# Nanobody mutations against a putative gamma-glutamylcyclotransferase

The target is a putative gamma-glutamylcyclotransferase from Planctomycetia.

Target sequence: MNLFTYGTLMFPEVWQRISIDEFPAQPASLRGYEIYYVKGALYPGIIRTDRDSVVSGLLYVGLDEDTLFELDTYESSFYKRIPVVALTADGTEQECHAYTVPDSRRDLLTDRHWDAVRFRENELEKYLKG

Starting nanobody, numbered sequentially along the chain: EVQLVESGGRLVRTGGSLRLSCAASGDTDSINMVGWFRQAPGKEREVVAEIFIDDGTTWHADFVKGRFTISRDNAKNTVYLQMNSLKPEDTAVYYCAAILKHSYGPGPGHWGQGTQVTVSS

Structure prediction before any mutation:
């Protein structure tokens, strides 16, 4: 299975804490979603929007069932893993899955956009320490 | 580590009331929110209610429609689920789980062992 990631899982340091296996990954984007901080947390969630918005991330390919079990444990039930279509840098559409916040749970998200560069520079080390 | 212990599950009649408790210990400062979840035989686990520990904001699933109320007592590191107007379809093992602020992920990092609630006709 292919997985589009947009938050903390884009960083090898986080991925390695969840799974010992490595999978090919490439830059990708997901149209029709917006990304915000989860309330009270350093990690984000994405939620569907009618706006023509794009979330940047990584597309991981060829995930096995053991890796999916570990990721589902990490991401928890308040996200939903749903089928989506990601766009790779060469313009190719790729069927995959993503962990999203259901529309009914917008209350889990703030109005502050989450930013991967800010997270890497200022928050990643704190996040990894717990 | 965070450890969670549920208590209060028992057999009650339809229309009855019950309060579940979730006592947290260990690194409780790391907890962002606590949720109550349930799993009935042969069904997927589902979220019932959640509370943000720092400000007390709550969320309840539609299927409990004001019958259940999540609350907290931070002095006791305990979260409660008040269950009123119980129905047979509320029969399940109830779990509490902690969602952490910044550890290894956005979802529940720790689960309790569960407490059985059985609602008889």
């Amino acid at each position: 299975m292919n997985l589009f990631t947009y938050g903390t899982l884009m960083f090898p340091e986080v991925w390695q804490r969840i799974s010992i296996d490595e999978f090919p990954a490439q830059p990708a984007s997901l149209r029709g979603y917006e990304i915000y901080y989860v309330k009270g947390a350093l990690y984000p969630g994405i939620i569907r929007t009618d706006r023509d918005s794009v979330v940047s991330g990584l597309l991981y390919v060829g995930l096995d069932e053991d890796t999916l079990f570990e990721l589902d444990t990490y991401e928890s039930s308040f996200y939903k893993r749903i089928p989506v279509v990601a766009l790779t840098a060469d313009g190719t559409e790729q069927e995959c899955h993503a962990y999203t916040v259901p529309d009914s749970r917008r209350d889990l998200l703030t109005d502050r956009h989450w930013d991967a560069v800010r997270f890497r520079e200022n928050e990643l080390e704190k996040y990894l320490k717990g | 580590e965070v450890q969670l212990v549920e208590s209060g599950g028992r057999l009650v009649r339809t229309g009855g009331s019950l309060r579940l408790s979730c006592a947290a210990s260990g690194d409780t400062d790391s907890i962002n929110m606590v949720g109550w979840f349930r799993q009935a035989p042969g069904k997927e686990r589902e979220v019932v209610a959640e509370i943000f520990i720092d400000d007390g904001t709550t969320w309840h699933a539609d299927f409990v429609k004001g019958r259940f109320t999540i609350s907290r007592d931070n002095a006791k590191n305990t979260v409660y689920l008040q269950m009123n107007s119980l129905k047979p379809e509320d029969t399940a093992v109830y779990y509490c789980a902690a969602i952490l602020k910044h550890s290894y992920g956005p979802g529940p990092g720790h689960w309790g062992q569960g407490t059985q609630v059985t609602v008889s006709s």

All structures and binding outcomes here are computed predictions, not laboratory measurements.

## CDR1 and the target loop around Lys39

Does N32F hurt the nanobody's binding?

Result: Yes, predicted binding is far worse. In the starting design, CDR1 residue Asn32 hydrogen-bonds to the backbone of target Lys39 and rests against Gly40. Phenylalanine is bulkier and its side chain cannot form that bond, which may explain why the variant cannot be placed reliably on the target. Asn32 stays.

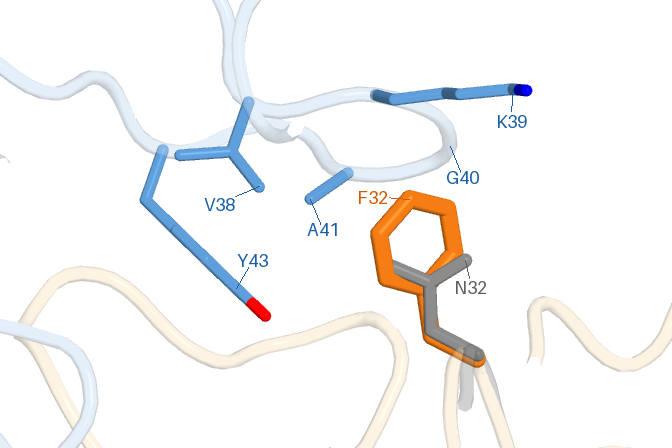
N32F overlaid on the earlier pose, with the old side chain gray, the new one orange, and target residues including Lys39 and Gly40 blue. Here and below, any dashes link polar atoms that lie close in one sampled model; the description keeps to bonds found in a majority of the models.

## CDR3 and the surfaces it spans

Does G107K make the nanobody a better binder?

Result: Yes, it is predicted to be far better, and the mutation is carried forward. Binder Gly107 only grazes target Tyr74 and Glu75, whereas lysine lies against Thr73 and Ser76. Elsewhere, binder His102 gains a backbone hydrogen bond with target Gly40, the binder's Met33 loses its packing, and CDR2 contacts rearrange. The benefit may reflect both longer reach and these adjustments.

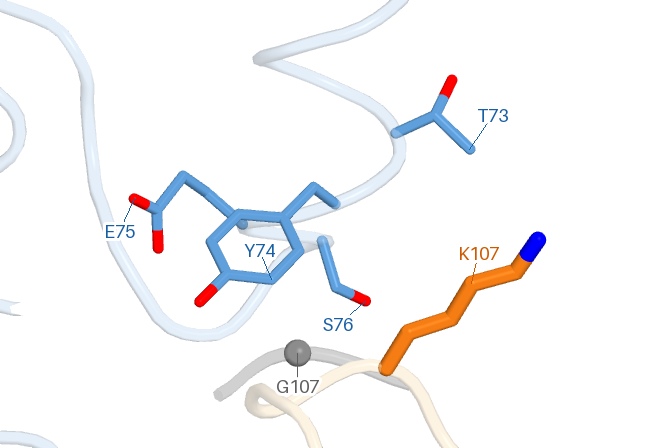
G107K beside target Thr73, Tyr74, Glu75 and Ser76.

Would the H102W variant bind less well than the best design so far?

Result: No, it is predicted to bind better, so H102W is kept. Tryptophan preserves the backbone bond with target Gly40 and the contacts with Leu42 and Lys126, while adding packing against Gly40 and Ala41. Its broader ring probably covers this loop more fully.

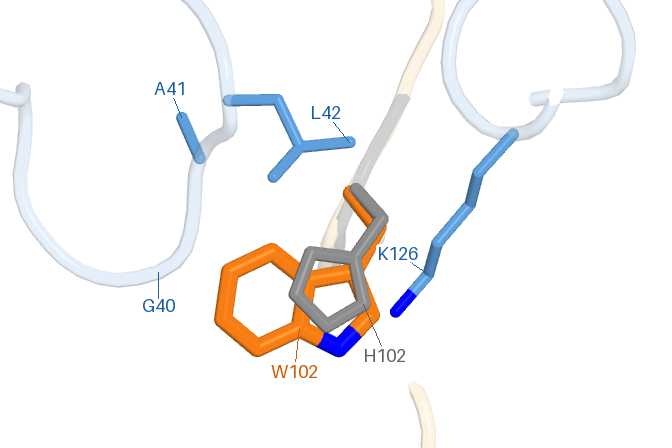
H102W with target Gly40, Ala41, Leu42 and Lys126.

Does P106N+P108G reduce binding to the target?

Result: Yes, modelled binding falls sharply, and the pair is dropped. Binder Pro106 nestles among target Tyr43, Glu75, Phe78 and Tyr79. In a shifted pose, asparagine instead touches target Thr73 and hydrogen-bonds to its backbone. Binder position 108 makes little contact either way. Lost aromatic packing is a plausible cause, but so is a floppier loop, and this round cannot separate the mutations.

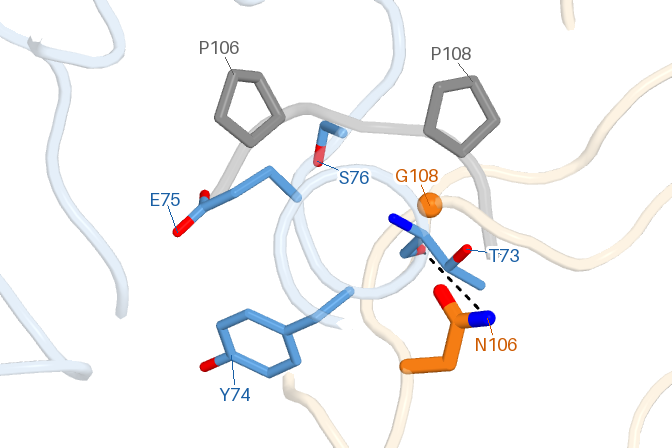
P106N+P108G near target Thr73 to Ser76, with the old binder overlaid on the new pose.

Does I99L hurt binding?

Result: No, predicted binding is essentially unchanged. Both isoleucine and leucine merely brush target Tyr43, so their different branching seems to matter little. The binder retains Ile99.

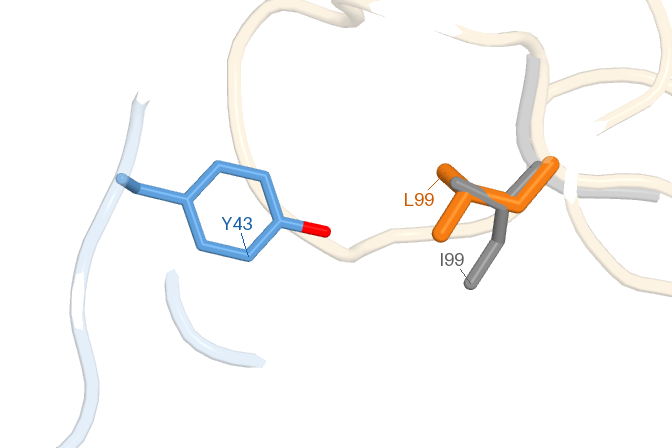
I99L next to target Tyr43.

Does Y104P make this a better binder?

Result: No, the prediction is a far worse one. Binder Tyr104 hydrogen-bonds to the backbone of target Val14 and fits against Val14, Arg17, Tyr74, Tyr127 and Leu128, all in helices. Proline reaches only target Tyr127 and Gly130, and is probably too small to fill this site. Tyr104 stays.

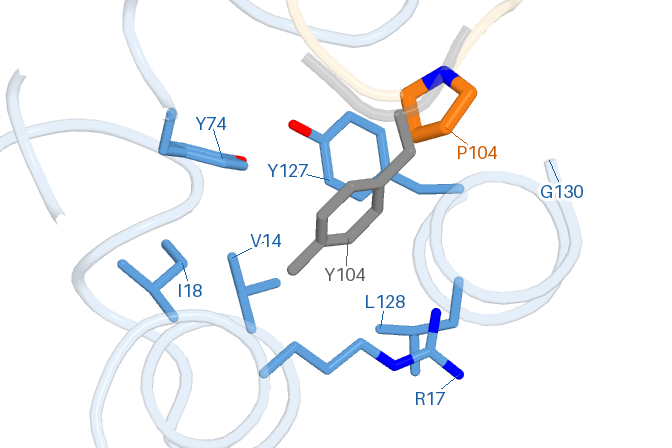
Y104P with target Val14, Arg17, Tyr74, Tyr127 and Gly130.

Would the P106V variant bind less well than the best design so far?

Result: Yes, it is expected to bind far less well and is set aside. The pose shifts, and valine only skims target Thr73, Tyr74 and Ser76, giving up proline's seat among the aromatic rings. Since binder Pro108 is intact, replacing Pro106 alone is enough to do harm. Valine is also nonpolar, which suggests that proline's shape or backbone constraint matters.

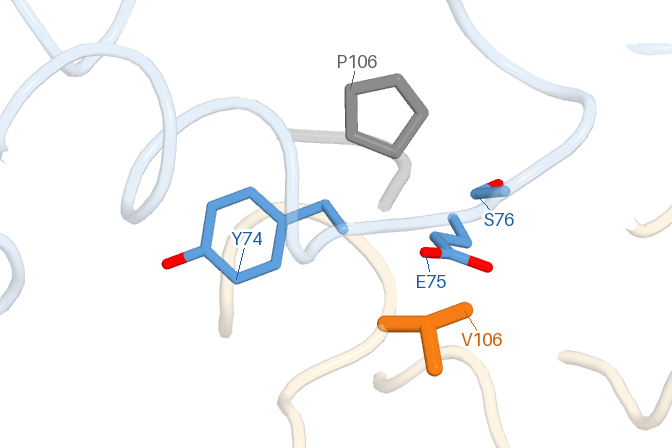
P106V near target Tyr74, Glu75 and Ser76, with the old binder overlaid on the new pose.

## CDR1 and CDR2 around target Lys39

Does T57V reduce binding?

Result: No, predicted binding holds. Binder Thr57 hydrogen-bonds to target Lys39 and touches Asp107. The similarly sized valine packs against both without that bond, so the hydroxyl appears dispensable. With nothing gained, Thr57 remains.

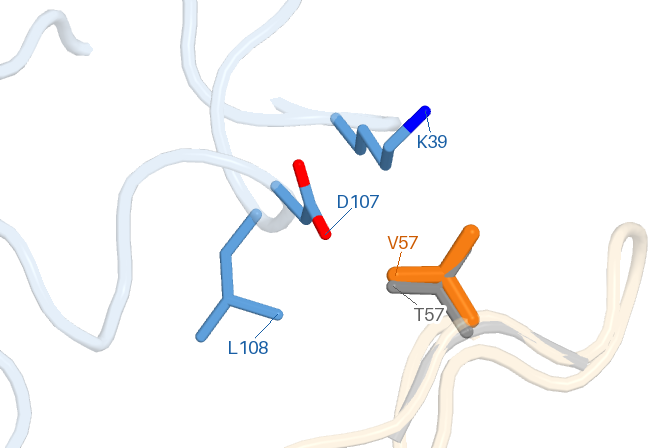
T57V beside target Lys39, Asp107 and Leu108.

Does N32Y hurt binding?

Result: Yes, predicted binding suffers badly, and the binder keeps Asn32. As with phenylalanine, no dependable pose emerges. Tyrosine can hydrogen-bond, but its long ring probably cannot fit where asparagine meets the backbone of target Lys39 and lies against Gly40.

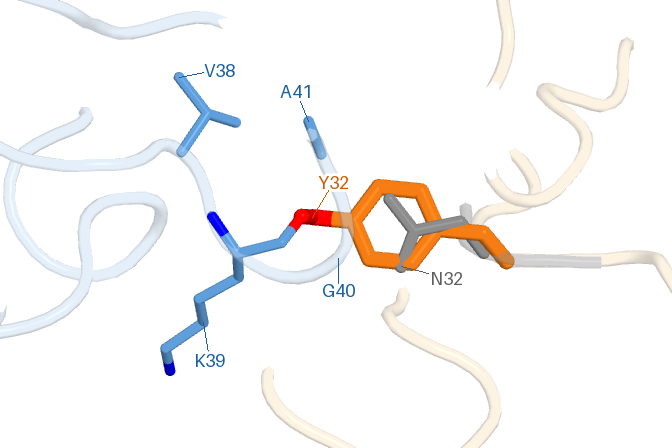
N32Y with target Val38, Lys39, Gly40 and Ala41.

Does F52W make the nanobody a better binder?

Result: No, it is predicted to be about the same. Binder Phe52 leans on target Lys39, while tryptophan contacts Phe78 and Leu108 instead. The trade appears even, and the mutation is not kept.

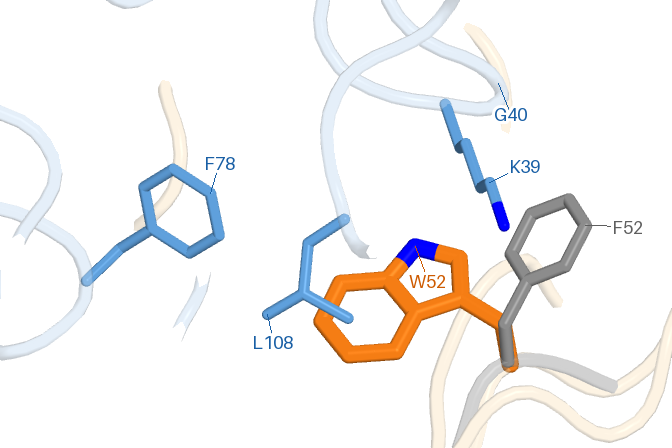
F52W among target Lys39, Gly40, Phe78 and Leu108.

## CDR3 and CDR2 across the target's helices and loops

Would the K107Y variant bind less well than the best design so far?

Result: Yes, far less well in the prediction, so Lys107 stays. Tyrosine still touches target Thr73 but loses Ser76, and a new bond from binder Trp59 to the backbone of target Ser104 does not compensate. Lysine's flexibility or positive charge may explain its advantage over both glycine and tyrosine, though no salt bridge is seen.

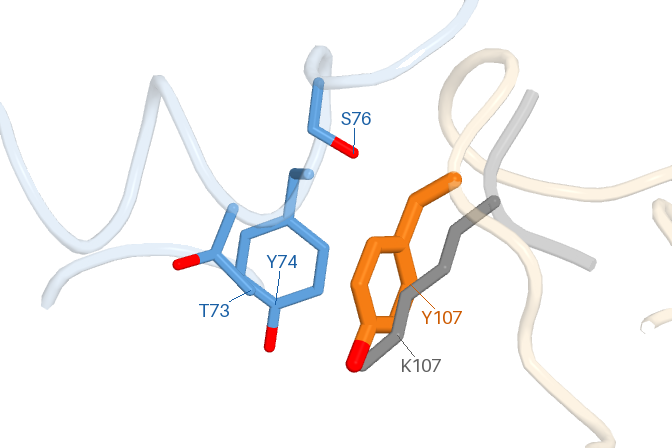
K107Y beside target Thr73, Tyr74 and Ser76.

Does W59E+G105W reduce binding to the target?

Result: Yes, computed binding drops steeply, and neither mutation is kept. Binder Trp59 hydrogen-bonds to target Ser104 and packs against Ser104, Arg105 and Leu108; glutamate instead touches Phe78 and forms a salt bridge with Arg105. Binder position 105 exchanges its backbone bond to target Tyr127 for contact with Tyr74. The pose moves, and binder Glu50 loses its own bridge to target Arg105, so the new charge pair merely replaces an old one. Either mutation, or both, could be responsible.

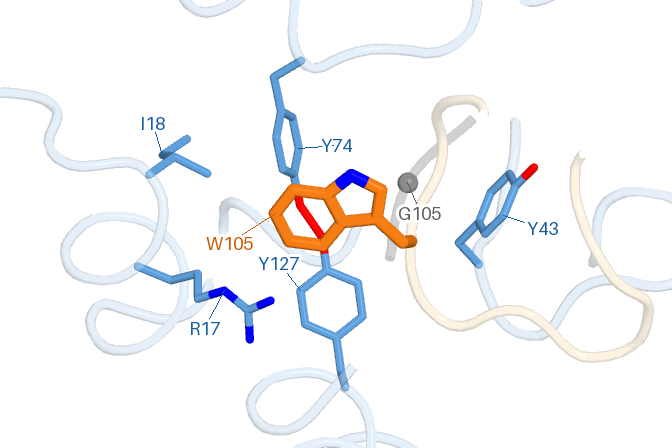
G105W with target Arg17, Ile18, Tyr43, Tyr74 and Tyr127.

Does Y104W hurt binding?

Result: No, modelled binding is essentially unchanged. Tryptophan loses the hydrogen bond to target Val14 and the contact with Leu128, but retains the other packing, reaches Ile18 and gains a backbone bond with Gly130. Either large aromatic seems able to fill this site. The binder continues with Tyr104.

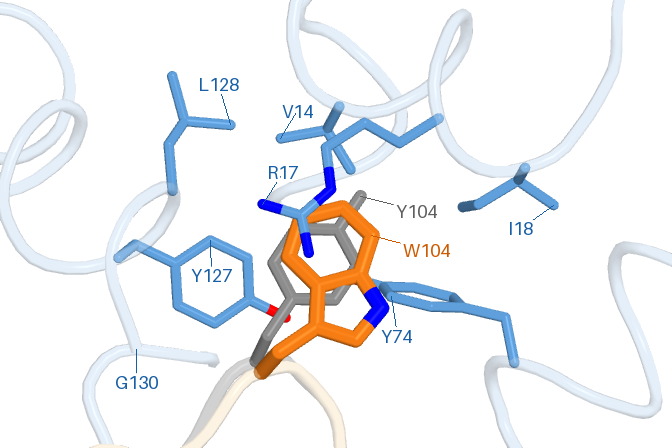
Y104W among target Val14, Arg17, Ile18, Tyr74 and Tyr127.

Does F52L+G109S make this a better binder?

Result: Yes, predicted binding improves, and both mutations are carried forward. Binder Leu52 maintains the contact with target Lys39 and adds Leu108, a natural nonpolar partner. Binder position 109 has no lasting target contact before or after, but serine could influence the shape of CDR3. Neither mutation is tested alone, so the credit belongs to the pair.

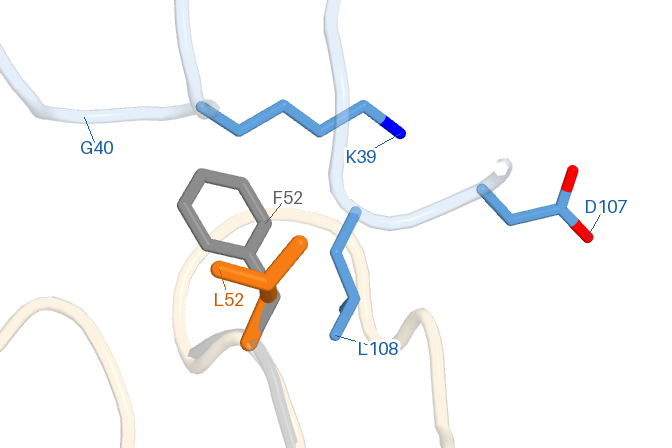
F52L near target Lys39, Gly40, Asp107 and Leu108.

## CDR1 and CDR3 side chains

Would the M33L variant bind less well than the best design so far?

Result: No, it is expected to bind about as well. Binder Met33 now only grazes target Phe78 and Leu108, and leucine makes no consistent contact, so there is apparently little to lose. Met33 stays.

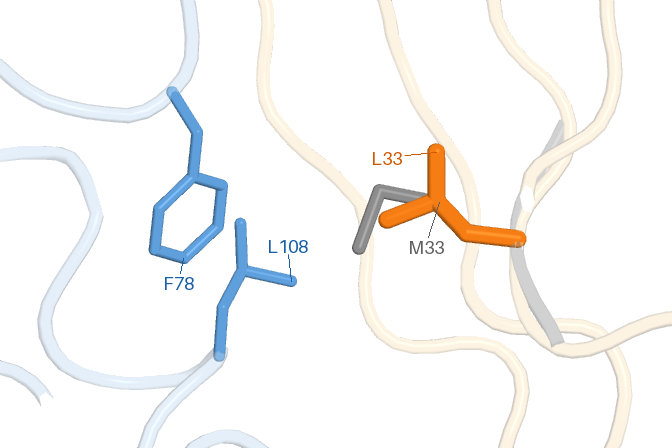
M33L with target Phe78 and Leu108.

Does N32I reduce binding?

Result: Yes, it greatly reduces predicted binding and is discarded. Isoleucine still touches target Gly40 but lacks the bond to the Lys39 backbone. Binder Trp102 also loses its backbone bond with target Gly40 and its packing against Gly40 and Ala41. Aromatic bulk is therefore unlikely to be the whole problem at this position: asparagine's compact amide seems to anchor the region.

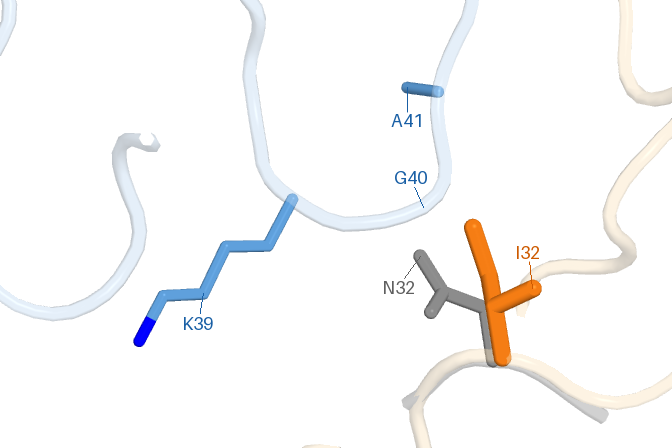
N32I beside target Lys39, Gly40 and Ala41.

Does D29F+Y104P hurt binding?

Result: Yes, the pair is predicted to hurt it severely and is not kept. Binder position 29 makes no stable target contact with either side chain. Pro104 forms backbone bonds to target Tyr74 and Tyr127 but packs only against Tyr127, and binder Gly105 loses its bond to that residue. Y104P alone does similar harm in an earlier round, making it the likely cause.

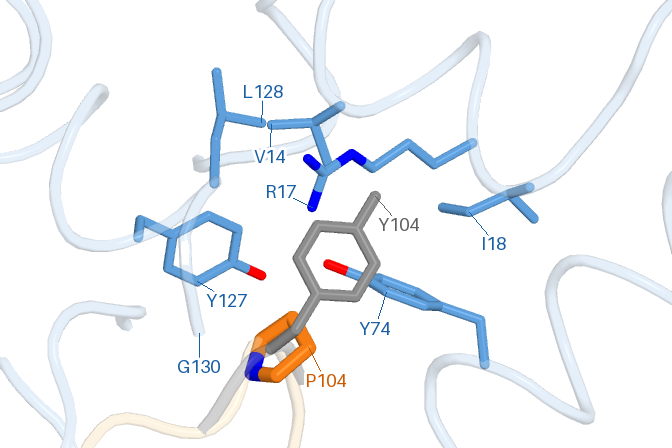
Y104P with target Val14, Arg17, Tyr74, Tyr127 and Leu128.

## The whole interface

The best design overall carries F52L+H102W+G107K+G109S. It has a confidently modelled interface and is predicted to bind far better than the starting nanobody.

Its sequence: EVQLVESGGRLVRTGGSLRLSCAASGDTDSINMVGWFRQAPGKEREVVAEILIDDGTTWHADFVKGRFTISRDNAKNTVYLQMNSLKPEDTAVYYCAAILKWSYGPKPSHWGQGTQVTVSS

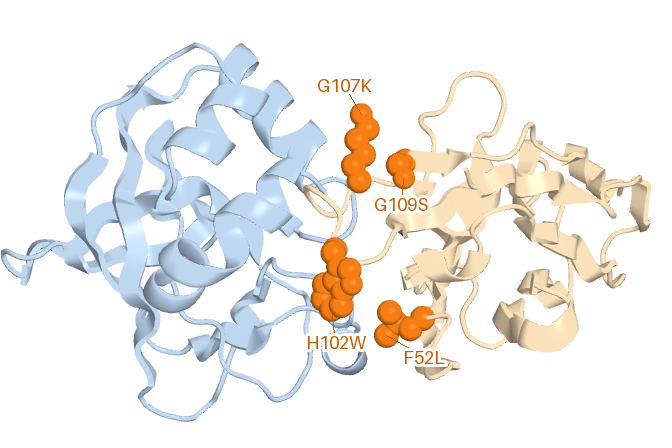
The final complex, with the target pale blue, the binder pale orange and side chains that differ from the start as orange spheres.

Along the target loop from Lys39 to Leu42, the predictions favor a compact, hydrogen-bonding Asn32 and a broad Trp102 in the binder. Elsewhere in CDR3, they favor tyrosine or tryptophan at 104 against the target's helices, proline at 106 among target Tyr43, Phe78 and Tyr79, and lysine at 107 beside target Thr73 and Ser76.

In CDR2, the favored design keeps salt bridges from binder Glu50 to target Arg105 and from binder Asp55 to target Lys39, although neither acid is varied. It also retains the binder's Trp59 and Gly105, and pairs Leu52 with Ser109. Binder positions 33, 57 and 99 tolerate the conservative swaps tried.

The predictions argue against aromatic or branched nonpolar side chains at binder position 32, proline at 104, replacing Pro106, tyrosine at 107, and the combination W59E+G105W.